Client: A tyrosine flanked by an asparagine and a glycine stands out in a loop of my target, a serine aminopeptidase S33 domain-containing protein from Brassica. I have an antibody Fv designed against that site.

Target sequence: MDSSPKGNSACAQQQQKMEIQNSHNEKLVGLLHETGSREVVVLCHGFKSDKNNTILKNVAAAIEKEGISSFRFDFSGNGESEGGFNYGNYKYEADDLHSVIQHFSNTNRVVTTIIGHSRGGNVVLLYASKYCNDGNVRNIISISGRYDLKKGIRLGDG

Starting design: VH: QVQLVQSGAEVKKPGASVKVSCKASGYTSTDLGSNWVRQAPGQGLEWMGDILTDDDSTQYDKKFQGRVTMTRDTSISTAYMELSRLRSDDTAVYYCARILDDLEDLGAELVWGQGTTVTVSS VL: DIQMTQSPSFLSASVGDRVTITCRASQGIRSGLAWYQQKPEKAPKRLIYAASNLESGVPSRFSGSGSGTEFTLTISSLQPEDFATYYCQQFGGDTYTFGQGTKLEIK

Folding the sequences together gives this model.
């Protein structure tokens, strides 16, 4: 017995490559792990890193196991995104994050949690200070660059 | 308000080595990395390389590959640049430039040391 | 390696003039370019990052433009304190080379 109408393919890739324009008309490139949730957790890489950082991939996998979609992207000037790299320009990167969050709001999704790895933690905190919670962000998480993920991920827990 | 203080001027003979230090004063937070830039008398700026805080990885300009070593000591907030097998054309002012966390606004800024004059003469 | 060619090597201009300084990269660097001002006996100061973004505290008479291989620093109305040498620096490759500099002298 089990005539469920959900014909999900076991090997179907739920990752989507997405492009989002930032406030400087530069293309930001990211990967959406789609689970069907309206909620999206946004993951931010650190200094001189990109969306393929091993810690971010592992966090995305953990979030997916909880049935929650995640999005990780390259800040302008990094990875596949447009723009120019420069040293430690977290204010510019906070604006990139703002553009990403607005994109999901404009496409009937909601970002309730933003997570920064290493110096990406500075970016998510600066974003929160500058943009005063774009209404729906409830959880801001910073993961230390030295933190051992096998010991635990602090996704808004105590 | 954060200052980078570099070690004092040095006079060296050809073939010697020099190690320049760059210490962040009045602040103990870790930085993102240190750059080293030199400027020969009457000449332009020349990027030598950097060292990153997260993993101590280095990148050196090919001109200095094999002669330069960049290191850091986090316990005293100090970065080092060592240049070996000195030649007379290594006479220059050597600057450190560091990317420092700004704890008050959670950003980062690029801060320069005062420069260290190294003179190489026979 | 990415080579940066600045032009002109020196420029003499009067207070109030509009001046332009250009950098050309040997290959594409997107917007990965910064502009620096250096006064005699001082460390450099960053003016512009990511080709066109003005550093906080830098006067609005300074502007940057360009992408790919061609970049321009413009001073719209030259002031006496703008006497300095100007450098570009690229971040498009594995190493971050400077242009050779442009010395700006005020008549």
């Amino acid at each position: 017995m089990d005539s469920s109408p959900k014909g999900n393919s076991a090997c179907a890739q739920q990752q989507q490559k997405m492009e989002i324009q930032n406030s400087h008309n530069e293309k930001l490139v990211g990967l959406l792990h789609e689970t069907g949730s309206r909620e999206v957790v946004v993951l931010c890489h650190g200094f001189k890193s990109d969306k393929n950082n091993t810690i971010l991939k592992n966090v995305a996998a953990a979030i997916e196991k909880e049935g929650i979609s995640s999005f990780r992207f390259d800040f302008s000037g990094n990875g596949e995104s447009e723009g120019g790299f420069n040293y430690g320009n977290y204010k510019y990167e906070a604006d990139d994050l703002h553009s990403v969050i607005q994109h999901f709001s404009n496409t009937n999704r909601v970002v309730t949690t933003i997570i920064g790895h290493s110096r990406g933690g500075n970016v998510v905190l600066l974003y929160a200070s500058k943009y005063c919670n774009d209404g729906n962000v409830r959880n801001i998480i910073s993961i230390s660059g030295r933190y051992d993920l096998k010991k635990g991920i602090r996704l808004g827990d105590g | 308000q954060v200052q980078l203080v570099q070690s004092g001027a040095e006079v060296k003979k050809p073939g010697a080595s020099v190690k320049v230090s760059c210490k962040a004063s009045g602040y103990t937070s870790t930085d993102l990395g240190s750059n080293w830039v030199r400027q020969a008398p009457g000449q332009g700026l020349e990027w030598m390389g950097d060292i990153l805080t997260d993993d101590d990885s280095t990148q050196y300009d090919k001109k200095f590959q094999g002669r330069v070593t960049m290191t850091r000591d986090t316990s005293i907030s100090t970065a080092y640049m060592e240049l070996s097998r000195l030649r007379s054309d290594d006479t220059a002012v050597y600057y450190c430039a560091r990317i420092l966390d700004d704890l008050e606004d959670l950003g980062a800024e690029l801060v320069w040391g005062q420069g260290t004059t190294v003179t190489v003469s026979s | 390696d990415i080579q940066m060619t600045q032009s002109p090597s020196f420029l003499s201009a009067s207070v109030g003039d509009r001046v332009t300084i250009t950098c050309r990269a040997s290959q594409g660097i997107r917007s990965g370019l910064a502009w620096y001002q250096q006064k005699p006996e001082k460390a450099p100061k960053r003016l512009i990052y990511a080709a066109s973004n003005l550093e906080s505290g830098v006067p609005s008479r300074f502007s940057g433009s360009g992408s790919g291989t061609e970049f321009t620093l413009t001073i719209s109305s030259l002031q006496p304190e703008d006497f300095a040498t100007y450098y570009c620096q690229q971040f498009g490759g594995d190493t971050y080379t400077f242009g050779q500099g442009t010395k700006l002298e005020i008549k």

How do they meet?

Consultant: That tyrosine is target Y87, and HC N35, HC I99, LC F91 and LC Y96 surround it. HC and LC are the antibody's heavy and light chains, each numbered sequentially. Nearby, HC D50 forms a salt bridge with target K48, and HC D101 with target R119. All the structures and binding effects here are computed estimates, with no experimental test behind them.

Client: With the starting design as the baseline, what do HC D101->Q and HC A108->W do?

Consultant: The modelled interaction gets weaker. In the baseline's CDR-H3, D101 pairs with target R119 and hydrogen-bonds to target N122, while A108 rests against target G88. Glutamine removes the charge and tryptophan may crowd the loop, but the variant cannot be placed reliably, so either could be responsible.

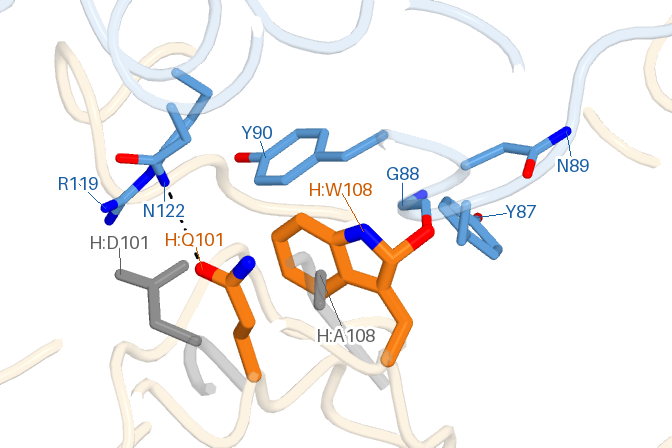
HC A108->W and HC D101->Q, with old side chains in gray, new ones in orange, and target residues including G88, R119 and N122 in blue. The close-ups each come from a single predicted structure, whose polar contacts are dashed; only those that persist from model to model count as bonds in the text.

Client: What about HC D101->G with LC S31->N?

Consultant: Predicted strength is about the same, so the baseline stays. Glycine gives up the links to target R119 and N122. In CDR-L1, asparagine keeps serine's contact with target G83 and adds a hydrogen bond to the backbone of target G84. Elsewhere, LC R30 gains contact with target G83, and LC R46 loses its bond to target N86. Gains and losses may cancel.

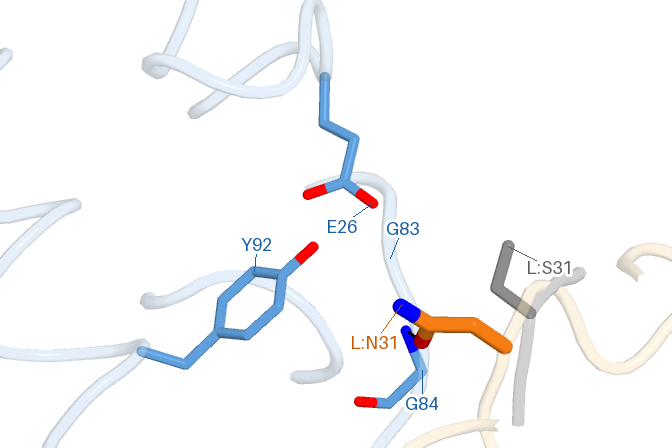
LC S31->N with target E26, G83, G84 and Y92.

Client: And LC G32->E with LC Y96->R?

Consultant: Together they weaken the modelled interaction. G32 in CDR-L1 only grazes target G84 and F85, whereas Y96 in CDR-L3 hydrogen-bonds to target K48 and lies against target Y87. Arginine would bring positive charge close to that lysine, a plausible cost, though the new arrangement is uncertain and the glutamate may contribute.

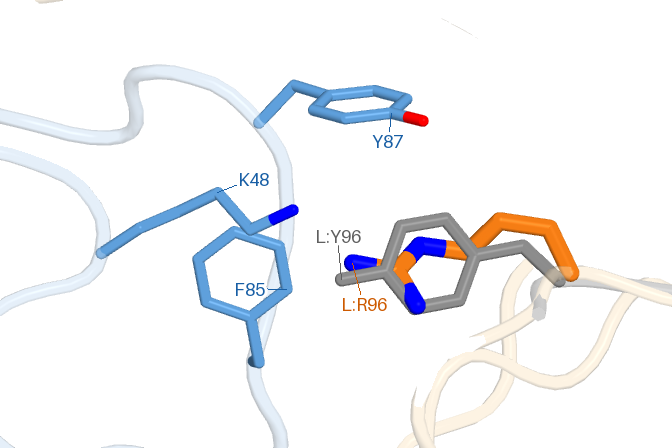
LC Y96->R, laid onto the baseline's pose, with target K48, F85 and Y87.

Client: How does LC F91->Y fare?

Consultant: It comes out weaker in the model. This CDR-L3 phenylalanine nestles against target F85, N86 and Y87. Tyrosine adds only a hydroxyl, which suggests too little room or no polar partner at the ring's tip. There is no dependable structure of the variant to confirm that.

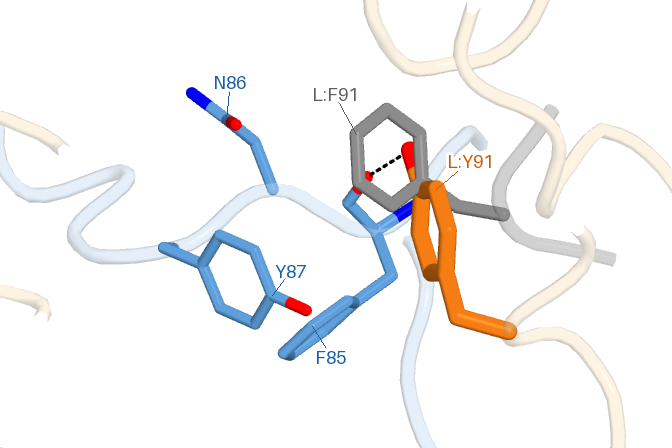
LC F91->Y with target F85, N86 and Y87.

Client: What happens with HC N35->E and LC A34->H?

Consultant: The predicted interaction weakens. N35 in CDR-H1 touches and hydrogen-bonds to target Y87, and A34 in CDR-L1 just reaches target N86. Both replacements are larger, and glutamate might bury a charge beside the tyrosine. That is an inference, since the new contacts are unresolved.

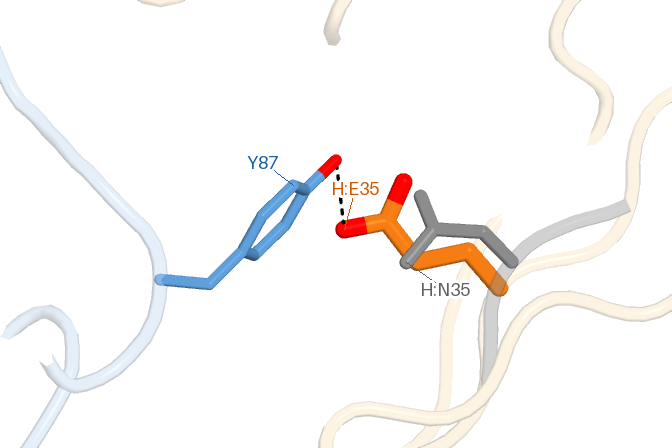
HC N35->E with target Y87.

Client: And LC G32->K combined with LC F91->Y?

Consultant: Modelled binding is weaker than the baseline's, with no trustworthy placement of the antibody. Lysine adds length and charge where glycine skims target G84 and F85, and tyrosine again alters the ring beside target F85, N86 and Y87. The tyrosine is unfavorable alone, so this says little about the lysine.

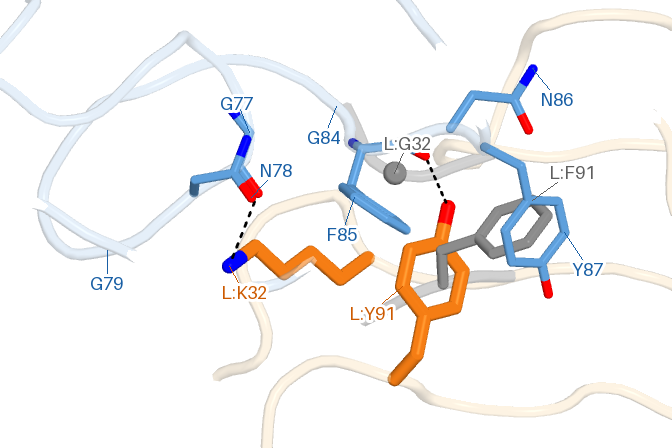
LC F91->Y and LC G32->K with target residues including G77, G84, F85 and Y87.

Client: What do HC D50->K and HC D101->S give?

Consultant: A weaker computed interaction. They remove the acids that pair with target K48 and R119, and lysine at position 50 in CDR-H2 would face a like charge on target K48. Repulsion is a reasonable guess, but the geometry is unsettled and the changes are not separated.

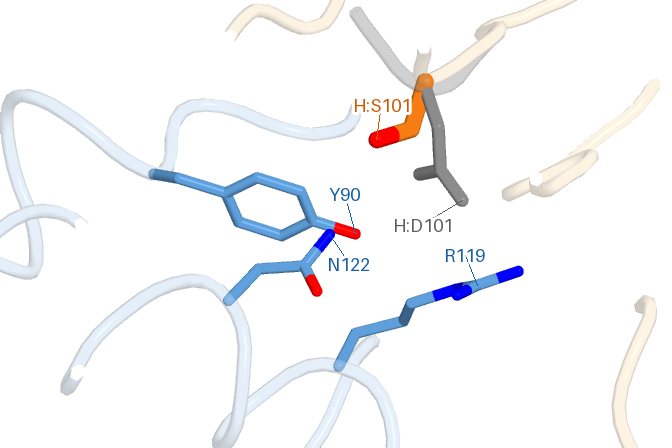
HC D101->S, laid onto the baseline's pose, with target Y90, R119 and N122.

Client: How about HC L52->I with HC A108->H?

Consultant: The modelled interaction gets stronger, and this becomes the baseline. In CDR-H2, isoleucine keeps leucine's contact with target K48 and also reaches target F47. Where alanine meets only target G88, histidine lies along target G88, N89 and Y90 and hydrogen-bonds to the backbone of the first two. LC R46 loses its bond to target N86. Either the nonpolar packing or the backbone bonding could explain the gain.

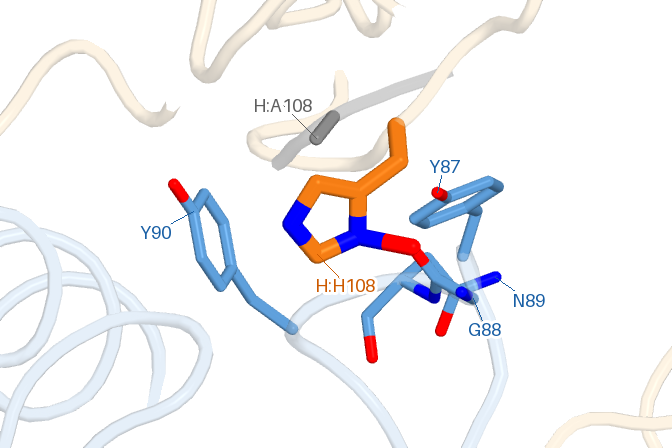
HC A108->H with target Y87, G88, N89 and Y90.

Client: What does HC D105->E do?

Consultant: It leaves predicted binding essentially unchanged and is not kept. In this baseline, the CDR-H3 aspartate forms a salt bridge with target K91, which the longer glutamate hardly meets. That bridge apparently contributes little.

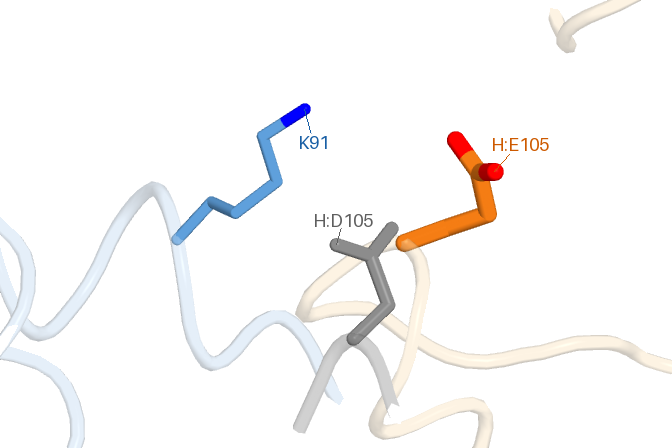
HC D105->E with target K91.

Client: And LC G32->T?

Consultant: The interaction weakens in the model. Threonine presses against target G84 and F85, which glycine only brushes. HC L106 gains a backbone hydrogen bond with target Y90 and HC H108 reaches target F47, but H108 lets go of target N89 and HC L32 leaves target Y90. The branched side chain may shift how the whole loop sits.

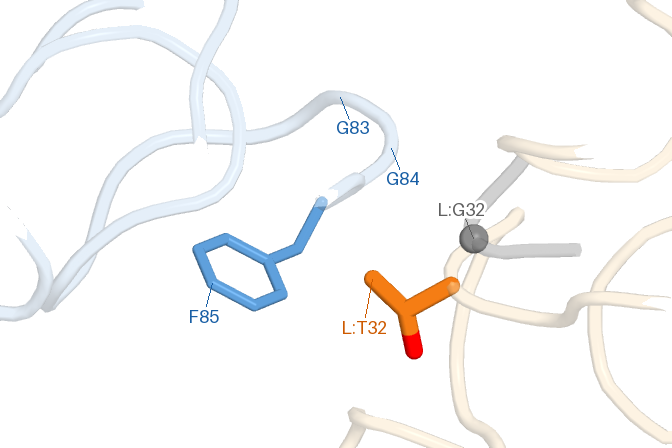
LC G32->T with target G83, G84 and F85.

Client: What comes of HC G33->S with HC H108->A?

Consultant: Predicted binding strengthens, and both changes enter the baseline. Serine in CDR-H1 meets target F47, where glycine has no steady contact. Alanine gives up histidine's backbone bonds and only skims target Y87 and G88. HC L32 also loses contact with target Y90, while target Y87 loses packing from HC N35 and a hydrogen bond from HC D50. Covering target F47 may outweigh all this, though serine's part is not isolated. The histidine is evidently dispensable.

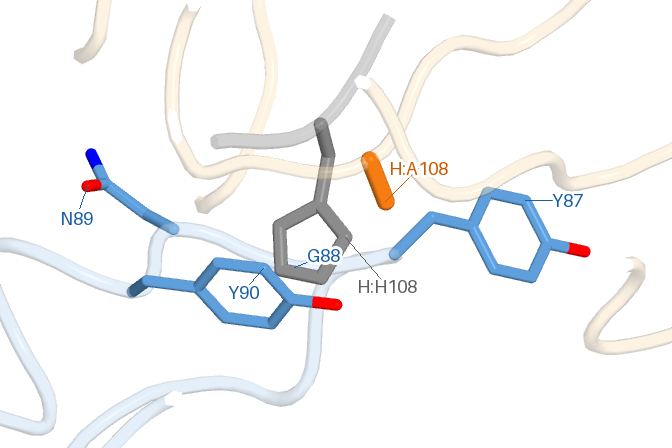
HC H108->A with target Y87, G88, N89 and Y90.

Client: How does HC D101->L compare?

Consultant: The modelled interaction gets far weaker. In this baseline, the aspartate hydrogen-bonds to target Y90 and N122 and rests against that tyrosine. Leucine's side chain cannot make those bonds, and no reliable complex emerges. Since glycine is tolerated in an earlier pairing, the cost may come from nonpolar bulk in a polar spot as well as from lost bonds.

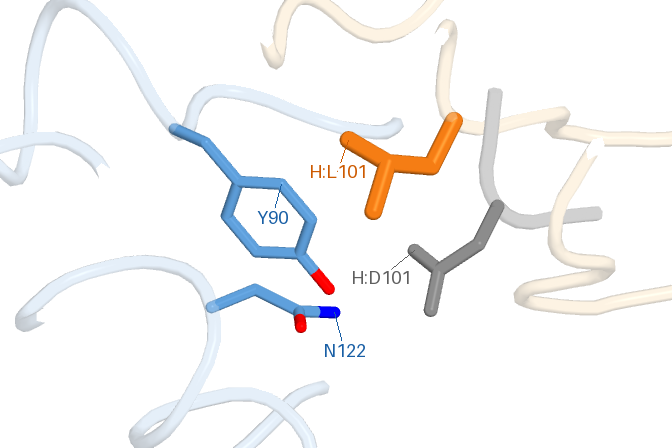
HC D101->L with target Y90 and N122.

Client: What about LC S31->D with LC G32->R?

Consultant: Computed strength stays about level, and neither is kept. Position 31 remains at the fringe of the interface. Unlike glycine, arginine lies against target G77, N78 and F85 and bonds to the backbone of target G79 and S81. HC D101 regains its bridge to target R119, and HC A108 and L110 close on target Y87. However, hydrogen bonds from HC N35 to target Y87 and from LC Y96 to target K48 disappear, perhaps offsetting the gains.

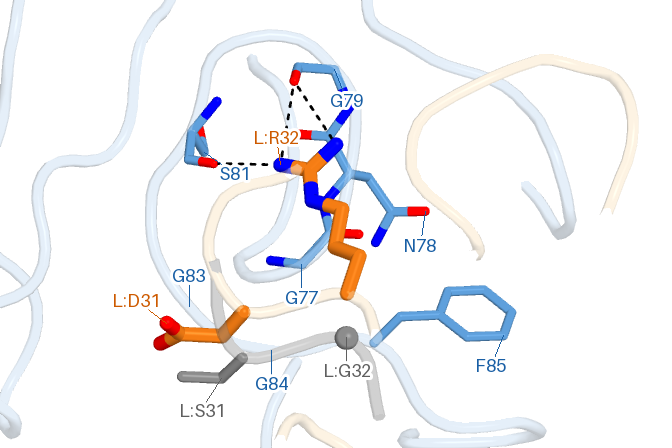
LC G32->R and LC S31->D with target residues including G77, G79, S81 and F85.

Client: And LC G32->K with LC F91->L?

Consultant: This round weakens the modelled interaction. Lysine reaches beyond glycine to touch target G77 and F85 and bond to the backbone of target G77 and G79. Leucine keeps phenylalanine's contacts with target F85 and Y87. Despite gains elsewhere, including HC L110 against target Y87, HC N35 loses its bond to that tyrosine. Leucine may fit the target's rings less well than phenylalanine, but lysine could share the blame.

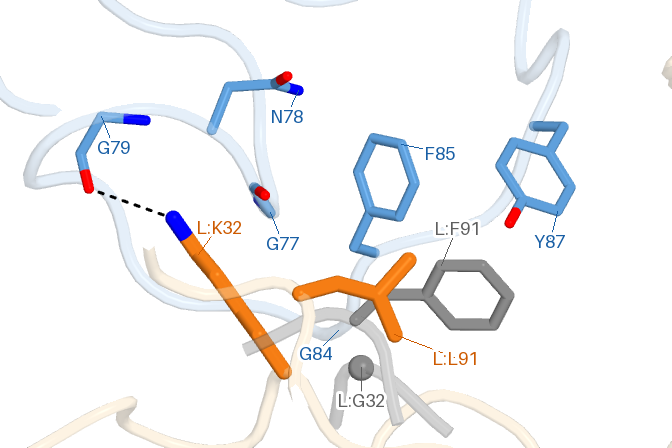
LC G32->K and LC F91->L with target residues including G77, G79, F85 and Y87.

Client: What happens with HC D105->N?

Consultant: The modelled interaction gets far stronger, making this the baseline. Neither the aspartate, at this stage, nor the asparagine holds a steady target contact, so direct contacts do not explain it. Elsewhere in CDR-H3, D101 gains the salt bridge to target R119, L106 settles against target Y90, and A108 against target Y87. Removing a charge from this acidic loop may help it seat, which fits the lack of effect from glutamate, an acid itself.

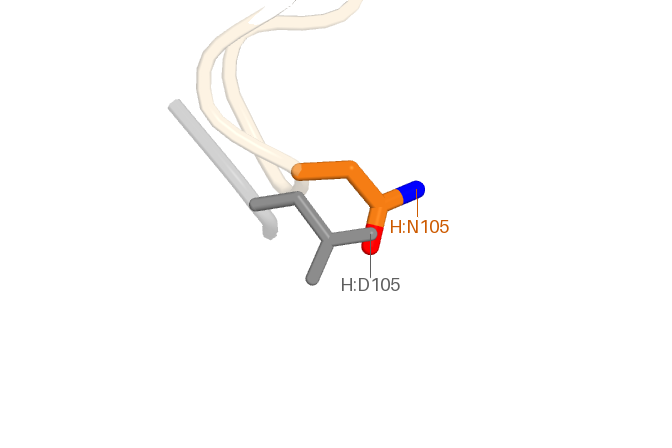
HC D105->N, with no target residue close enough to be drawn.

Client: How do HC L103->G and LC D94->E fare?

Consultant: Predicted binding becomes much weaker. L103 in CDR-H3 lies against target Y90 and N122, and D94 in CDR-L3 grazes target K48. Neither replacement keeps a steady contact. HC A108 gains target G88, but HC I99 leaves target F47, and HC L106 loses its packing and backbone bond with target Y90. Glycine plausibly removes support and loosens CDR-H3, though its effect is not isolated.

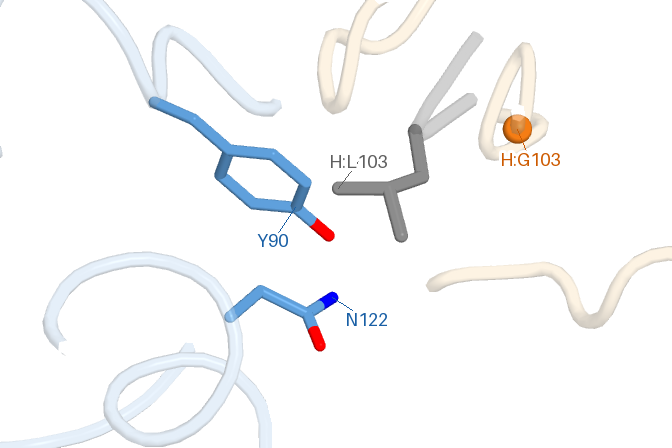
HC L103->G with target Y90 and N122.

Client: And HC G107->Y?

Consultant: The model gives a weaker interaction. This CDR-H3 glycine lightly touches target G88 and Y90. Tyrosine only brushes target Y90, and LC A50 loses contact with target N86. The ring adds no firm packing, and the loop may need glycine's backbone freedom.

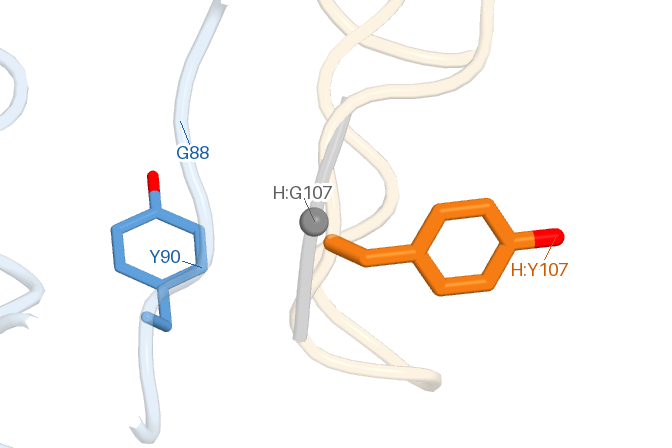
HC G107->Y with target G88 and Y90.

Client: Which design ranks highest overall?

Consultant: The one carrying HC G33->S, HC L52->I and HC D105->N, with HC position 108 back at alanine and the LC unchanged. Its modelled interaction is far stronger than the starting design's, and its interface is predicted with confidence.

Final design: VH: QVQLVQSGAEVKKPGASVKVSCKASGYTSTDLSSNWVRQAPGQGLEWMGDIITDDDSTQYDKKFQGRVTMTRDTSISTAYMELSRLRSDDTAVYYCARILDDLENLGAELVWGQGTTVTVSS VL: DIQMTQSPSFLSASVGDRVTITCRASQGIRSGLAWYQQKPEKAPKRLIYAASNLESGVPSRFSGSGSGTEFTLTISSLQPEDFATYYCQQFGGDTYTFGQGTKLEIK

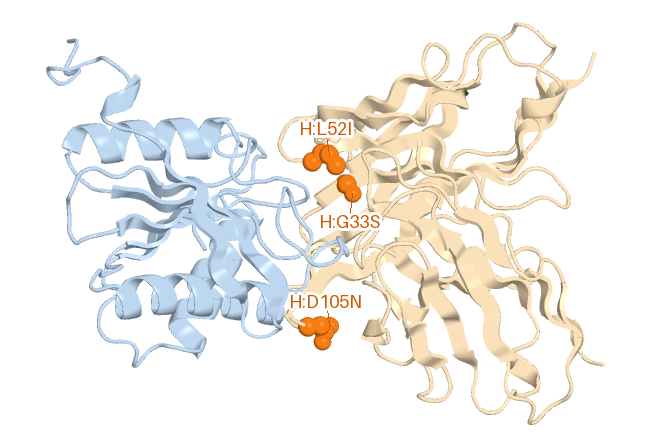
The whole final complex, with the target in pale blue, the binder in pale orange and side chains that differ from the start as orange spheres.

Client: So what does this target want from a binder?

Consultant: The predictions favor close packing around its aromatic residues. Target Y87 takes phenylalanine at LC 91, nonpolar HC I99 and A108, and a hydrogen bond from HC N35. Target F47 is covered by HC L32, I52, I99 and the small S33, and target Y90 by leucines at HC 103 and 106.

Around those, the predictions favor matched polar groups: HC D50 and LC Y96 for target K48, and HC D101 for target Y90, R119 and N122. At HC 105 they prefer neutral asparagine to an acid, even without a direct contact.

They disfavor leucine at HC 101, tyrosine at LC 91 or HC 107, and threonine at LC 32, where no variant with a larger residue improves on glycine. Paired changes also suggest, less firmly, avoiding positive charge beside target K48 and keeping the side chain at HC 103.